The starting design, an 86-residue minibinder, lay against a plastocyanin-like domain-containing protein from the Terrabacteria group, meeting it mainly through its N-terminal loop, first helix and third strand. All structures and binding effects described here were predicted by computer, and none was measured at the bench.

Target sequence: MAITLTGGMAEYDWGIDGRRFDMNQPLDGAHEIREGERVRFTITNDTEMWHPFHLHGHTYQHEGGGPRKDTSIILPKQALTVDFDADNPGLWVAHCHNIYHAETGMTTVIGYRA

Starting binder sequence: QRFRGFDQRRARRMIRANLRREREIYLALRRAGVRSKDEVRRVMGRMGIRVVGVRPAEGGPDNAVIVSYYDPEFNTPESFVFELPQ

Co-folded model of the target and the binder:
């Protein structure tokens, strides 16, 4: 599953996959996962700023191993590949943990398919 | 429903409630002008918030910390990044 952090300081259009999160329609553009699967995110920072990527409700492991985390720094123009277990049914968010970037639109919903 | 147990209205309420707490904490820390990890813990403690940890944001600027706290509404740790003054 690919997630691209997008936007910039000039337009202040922080988003994911070129789309700014719309709190009025949060399920539009939501990412679907299935209970019991191991999920891989490839998160690409396609911006000129660092972003702390945060996933709610789960802990993931970086590709290559190491301890489980819920927040990782992604430097400008870099990518991060993580894996987590879809073992916590619900509706969750993943976002940049800079509160201003998240509120502007760098947020997505991670939902368990019915 | 495409997502088990959630339509747009329920999703809106859940996500707004979840993110409101993070914003309240972040703004309180900024208003207090915290300068250290100990001050972060002290301010959040006065708000009645259980701090799980304040750790360096590995890979980020030297003054960036990850603040983790327990959210009783979702029965899970939550975190955000805060940049201390240099």

In the binder's loop, Arg2 and Arg4 paired with target Glu32 and Glu35. The helix set Ile15 against target Met23, Pro26 and Val93, while the strand offered Glu78 to target His54 and His56. This design was the first reference, meaning the best so far, on which each trial was built.

Trial 1 swapped Gln8 to Glu, which left the modelled binder about as sticky as before. This first-helix residue gave up hydrogen bonds to target Gln25, Asp28 and the Leu27 backbone, and settled against target Pro26. New contacts elsewhere may have compensated. Gln8 stayed.

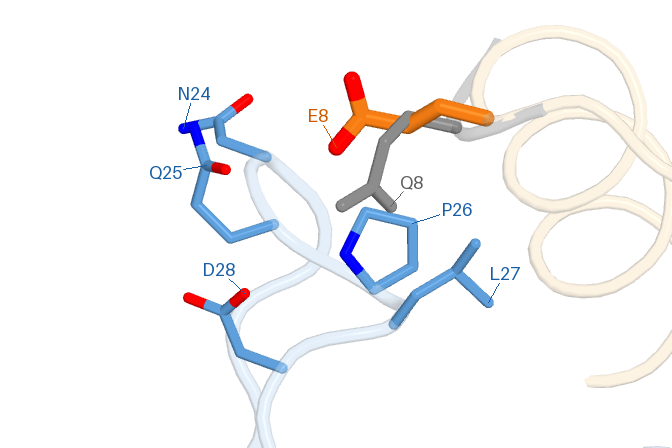
Gln8 to Glu, with the old side chain gray, the new one orange and target residues Asn24 through Asp28 blue. Throughout, dashed lines are the polar contacts of just the one model drawn; a bond that most other predictions lack is treated as absent in the text.

Trial 2, Leu19 to Ser, was by my reading of the prediction a non-event for binding. The leucine had only grazed target Met23 and His95 from the first helix, so there was probably little to lose. Serine made no lasting contact and was not kept.

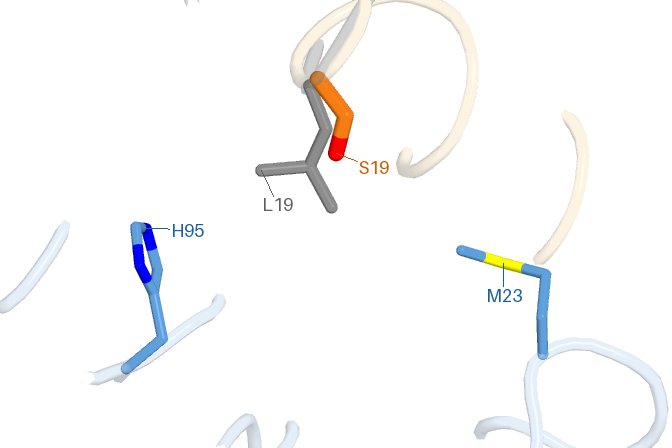
Leu19 to Ser, beside target Met23 and His95.

With Pro77 to Asn in trial 3, the binder was predicted to bind more tightly, and it became the reference. Proline had made no stable contact, and asparagine merely brushed target Asp70. Elsewhere, Ile15 traded target Pro26 for Leu91 and Val109, and Glu22 bonded to target His97. Proline lacks a backbone NH and suits strands poorly, so removing it may have helped the third strand settle.

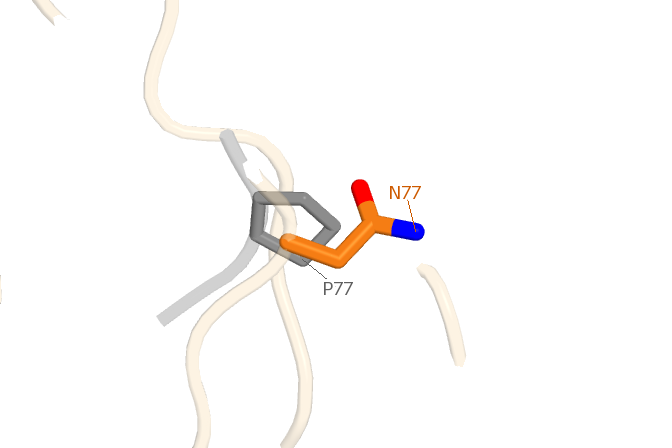
Pro77 to Asn, with no target residue near enough to draw.

Trial 4 combined Arg12 to Ile, Ile15 to Phe and Gly60 to Lys, and was very harmful to predicted binding. Arg12 had bonded to the backbone of target Asn24, Ile15 had filled a hydrophobic patch, and loop residue Gly60 had skimmed target Ile73. The variant could not be placed reliably and was dropped. Crowding by phenylalanine is plausible, but no swap was isolated.

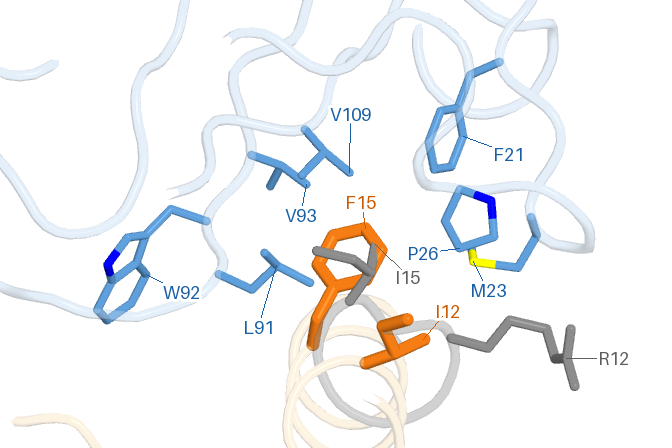
Ile15 to Phe and Arg12 to Ile, near target Met23, Pro26, Leu91, Val93 and Val109.

Given Arg12 to Lys and Met14 to Leu in trial 5, the binder made a looser partner in the model, and neither helix swap was retained. Lysine still bonded to target Asn24, though no longer to its backbone, and leucine rested on target Leu91 as methionine had. Neighbouring Ile15 slipped off target Leu91 and Val109, which may account for the loss.

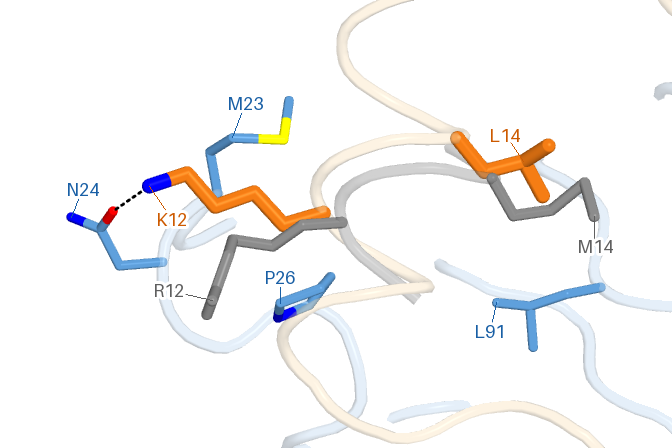
Arg12 to Lys and Met14 to Leu, with target Met23, Asn24, Pro26 and Leu91.

In trial 6, Asn18 to Gln and Arg23 to His rendered the modelled binder stickier, and both entered the reference. Glutamine, one methylene longer, lost the hydrogen bond to target His56 but reached from the helix to the backbones of both target Leu91 and Val93, and leaned on target Trp92. Histidine stayed against target Ile99 without arginine's salt bridge to target Glu103. I suspect the added reach mattered, although the swaps came together.

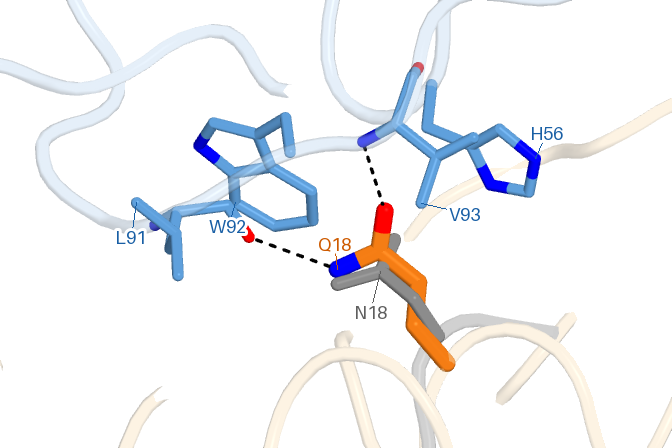
Asn18 to Gln, among target His56, Leu91, Trp92 and Val93.

Trial 7 brought Lys37 to Asp, Gly59 to Asn and Phe80 to Ile, which I read as a predicted gain, and all three were carried forward. Position 37, in the second helix, made no steady contact either way. In the loop, asparagine nestled against target Ile73 and Leu75, which glycine had hardly reached, while isoleucine replaced phenylalanine against target His97. The credit could not be divided.

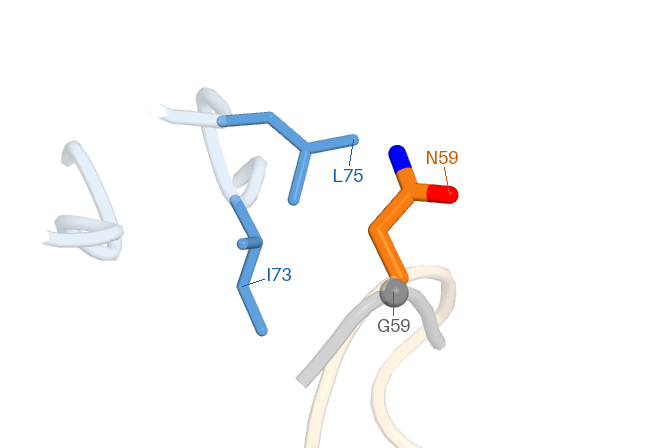
Gly59 to Asn, beside target Ile73 and Leu75.

After Ile66 to Ser in trial 8, the binder was expected to hold more loosely, so isoleucine stayed. It had reached from the second strand to target Thr71, a contact that the small, polar serine apparently could not sustain.

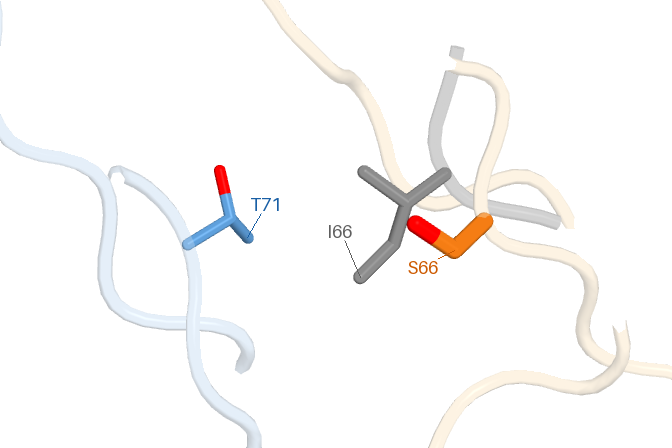
Ile66 to Ser, next to target Thr71.

For predicted binding, Arg4 to Ile in trial 9 was essentially inconsequential, and the reference stood. The salt bridge to target Glu35 vanished, but the backbone bond to target Tyr112 survived, and isoleucine lay against target Arg113 and Ala114. The loop's hold here probably owed more to backbone and packing than to charge.

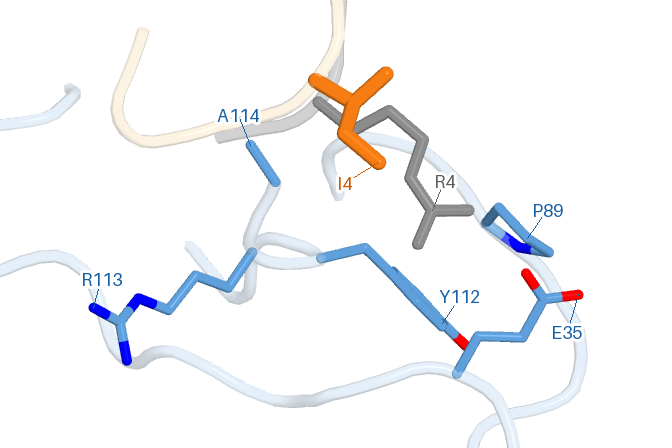
Arg4 to Ile, with target Glu35, Tyr112, Arg113 and Ala114.

Trial 10, His23 to Trp, offered the target a much unchanged partner in the model and was not adopted. Histidine had touched target Ile99 and Glu103, whereas the larger ring touched only Ile99. Extra bulk seemed to be tolerated without reward.

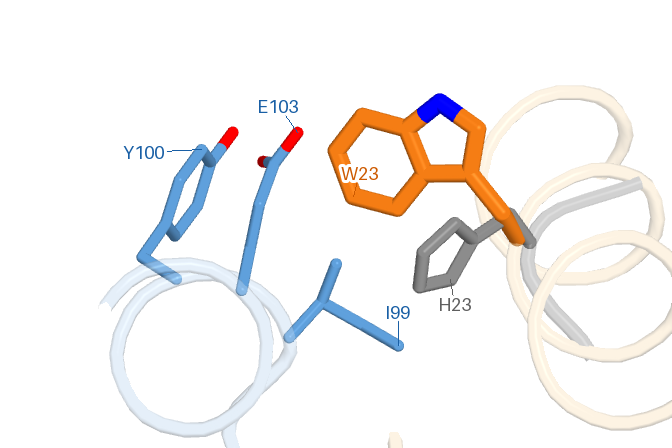
His23 to Trp, near target Ile99, Tyr100 and Glu103.

In trial 11, Glu22 to Ser made the computed binder less sticky and was discarded. From the first helix, glutamate had hydrogen-bonded to target His54, His56 and His95 while resting on target His97. Serine kept none of those bonds, presumably being too short to span the histidine cluster.

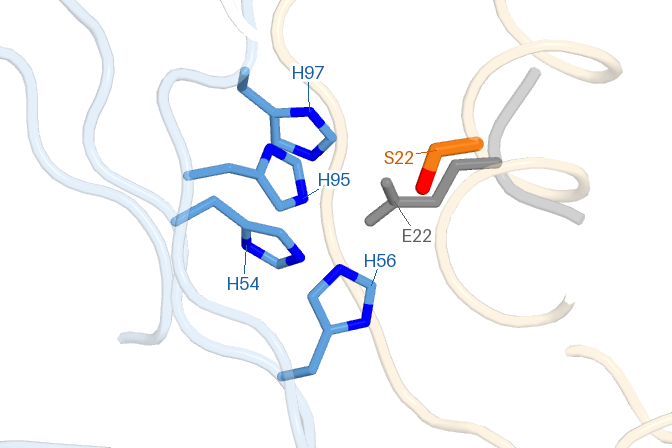
Glu22 to Ser, facing target His54, His56, His95 and His97.

Trial 12 joined Arg2 to Lys, Leu19 to Pro and Asn59 to Gly, to my eye a predicted draw that left the reference in place. Lysine touched target Glu32 without the salt bridge, proline lost leucine's contact with target Val93, and glycine withdrew from target Ile73 and Leu75. Proline usually strains a helix too, and the packing gained elsewhere did not clearly explain such tolerance.

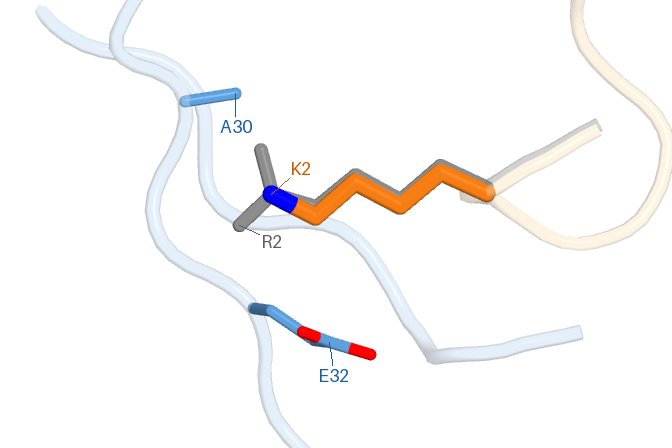
Arg2 to Lys, beside target Ala30 and Glu32.

With His23 to Arg in trial 13, the binder was predicted to bind much as before, and histidine remained. Arginine kept the contact with target Ile99 and restored the salt bridge to target Glu103, to no evident benefit. This reversal pointed to Gln18 as the likelier source of the gain in trial 6.

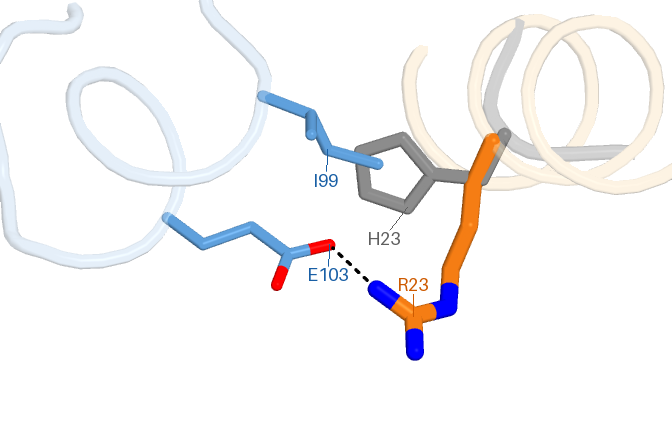
His23 to Arg, with target Ile99 and Glu103.

Trial 14, Gly45 to Ala, was beneficial for modelled binding and became the reference. Neither residue made steady contact with the target, so direct contacts offered no explanation. Alanine favors helices and may have steadied the second one. Elsewhere, Phe74 regained target Trp92 and Glu78 its bond to target His56, though other contacts lapsed.

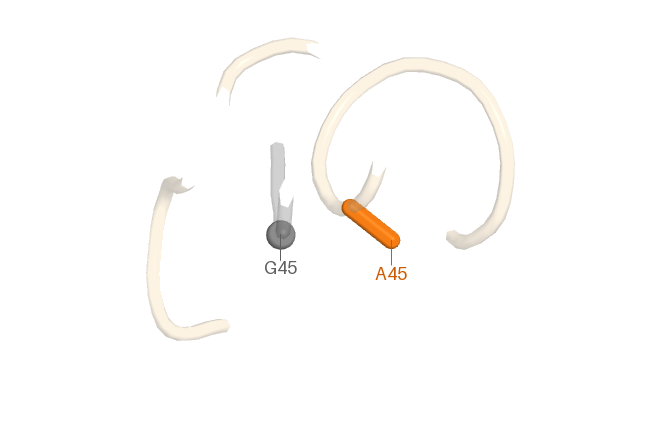
Gly45 to Ala, with no target residue close enough to show.

Carrying Arg4 to Gln, Glu22 to Asp and Glu83 to Asp, the binder of trial 15 was a looser predicted partner and was set aside. Gln4 lost the salt bridge to target Glu35 but kept the backbone pairing. Asp22 bonded to target His56 and His95 but no longer His97, and Asp83 fell away from target Trp50. Since position 4 had tolerated isoleucine, I suspect one or both shortened acids.

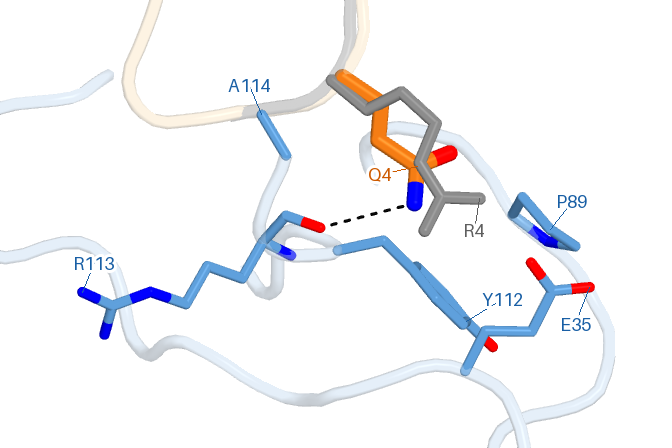
Arg4 to Gln, near target Glu35, Tyr112, Arg113 and Ala114.

In trial 16, Gln8 to Glu, Asn77 to Pro and Ile80 to Phe left the modelled binder far less sticky, and the reference held. Glu8 again lost glutamine's hydrogen bonds, position 77 still only skimmed the target, and position 80 stayed on target His97. Restoring proline undid an earlier gain and may have contributed, but these contacts did not explain the size of the drop.

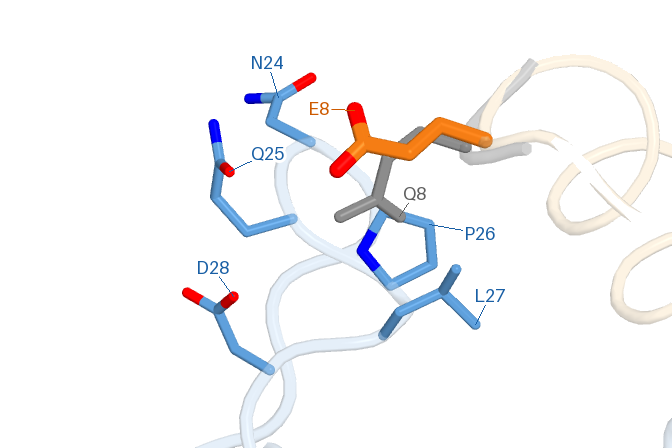
Gln8 to Glu, alongside target residues Asn24 through Asp28.

The best design was therefore that of trial 14, with a confidently modelled interface and far better predicted binding than the start. It carried Asn18 to Gln, Arg23 to His, Lys37 to Asp, Gly45 to Ala, Gly59 to Asn, Pro77 to Asn and Phe80 to Ile.

Final binder sequence: QRFRGFDQRRARRMIRAQLRREHEIYLALRRAGVRSDDEVRRVMARMGIRVVGVRPAENGPDNAVIVSYYDPEFNTNESIVFELPQ

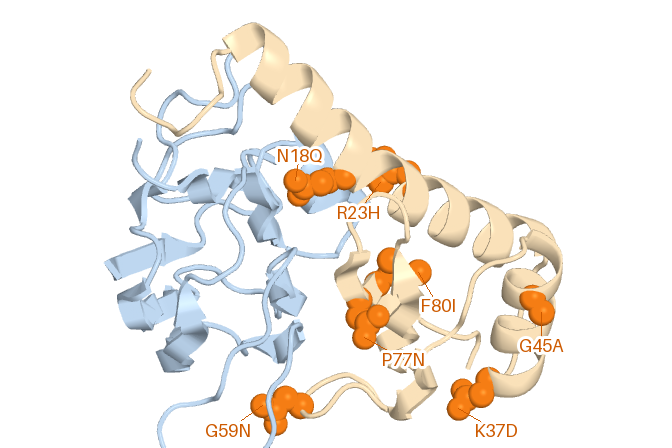
The final complex, with the target pale blue, the binder pale orange and side chains changed from the start as orange spheres.

Against this target, the predictions favor polar side chains with enough reach: Glu22, accompanied by Glu78, at the target's histidine cluster, and Gln18 at the backbone of target Leu91 and Val93. Around them they favor aliphatic packing, with Ile66 on target Thr71 and probably Ile15 on target Met23, Val93 and Val109. Arg12 at target Asn24 and Glu83 on target Trp50 look worth keeping, though they were changed only alongside other residues. The salt bridges from binder positions 2, 4 and 23 appeared dispensable. The predictions argue against trimming positions 22 or 66 to serine, and against proline at strand position 77 or glycine at helix position 45, even though neither site grips the target.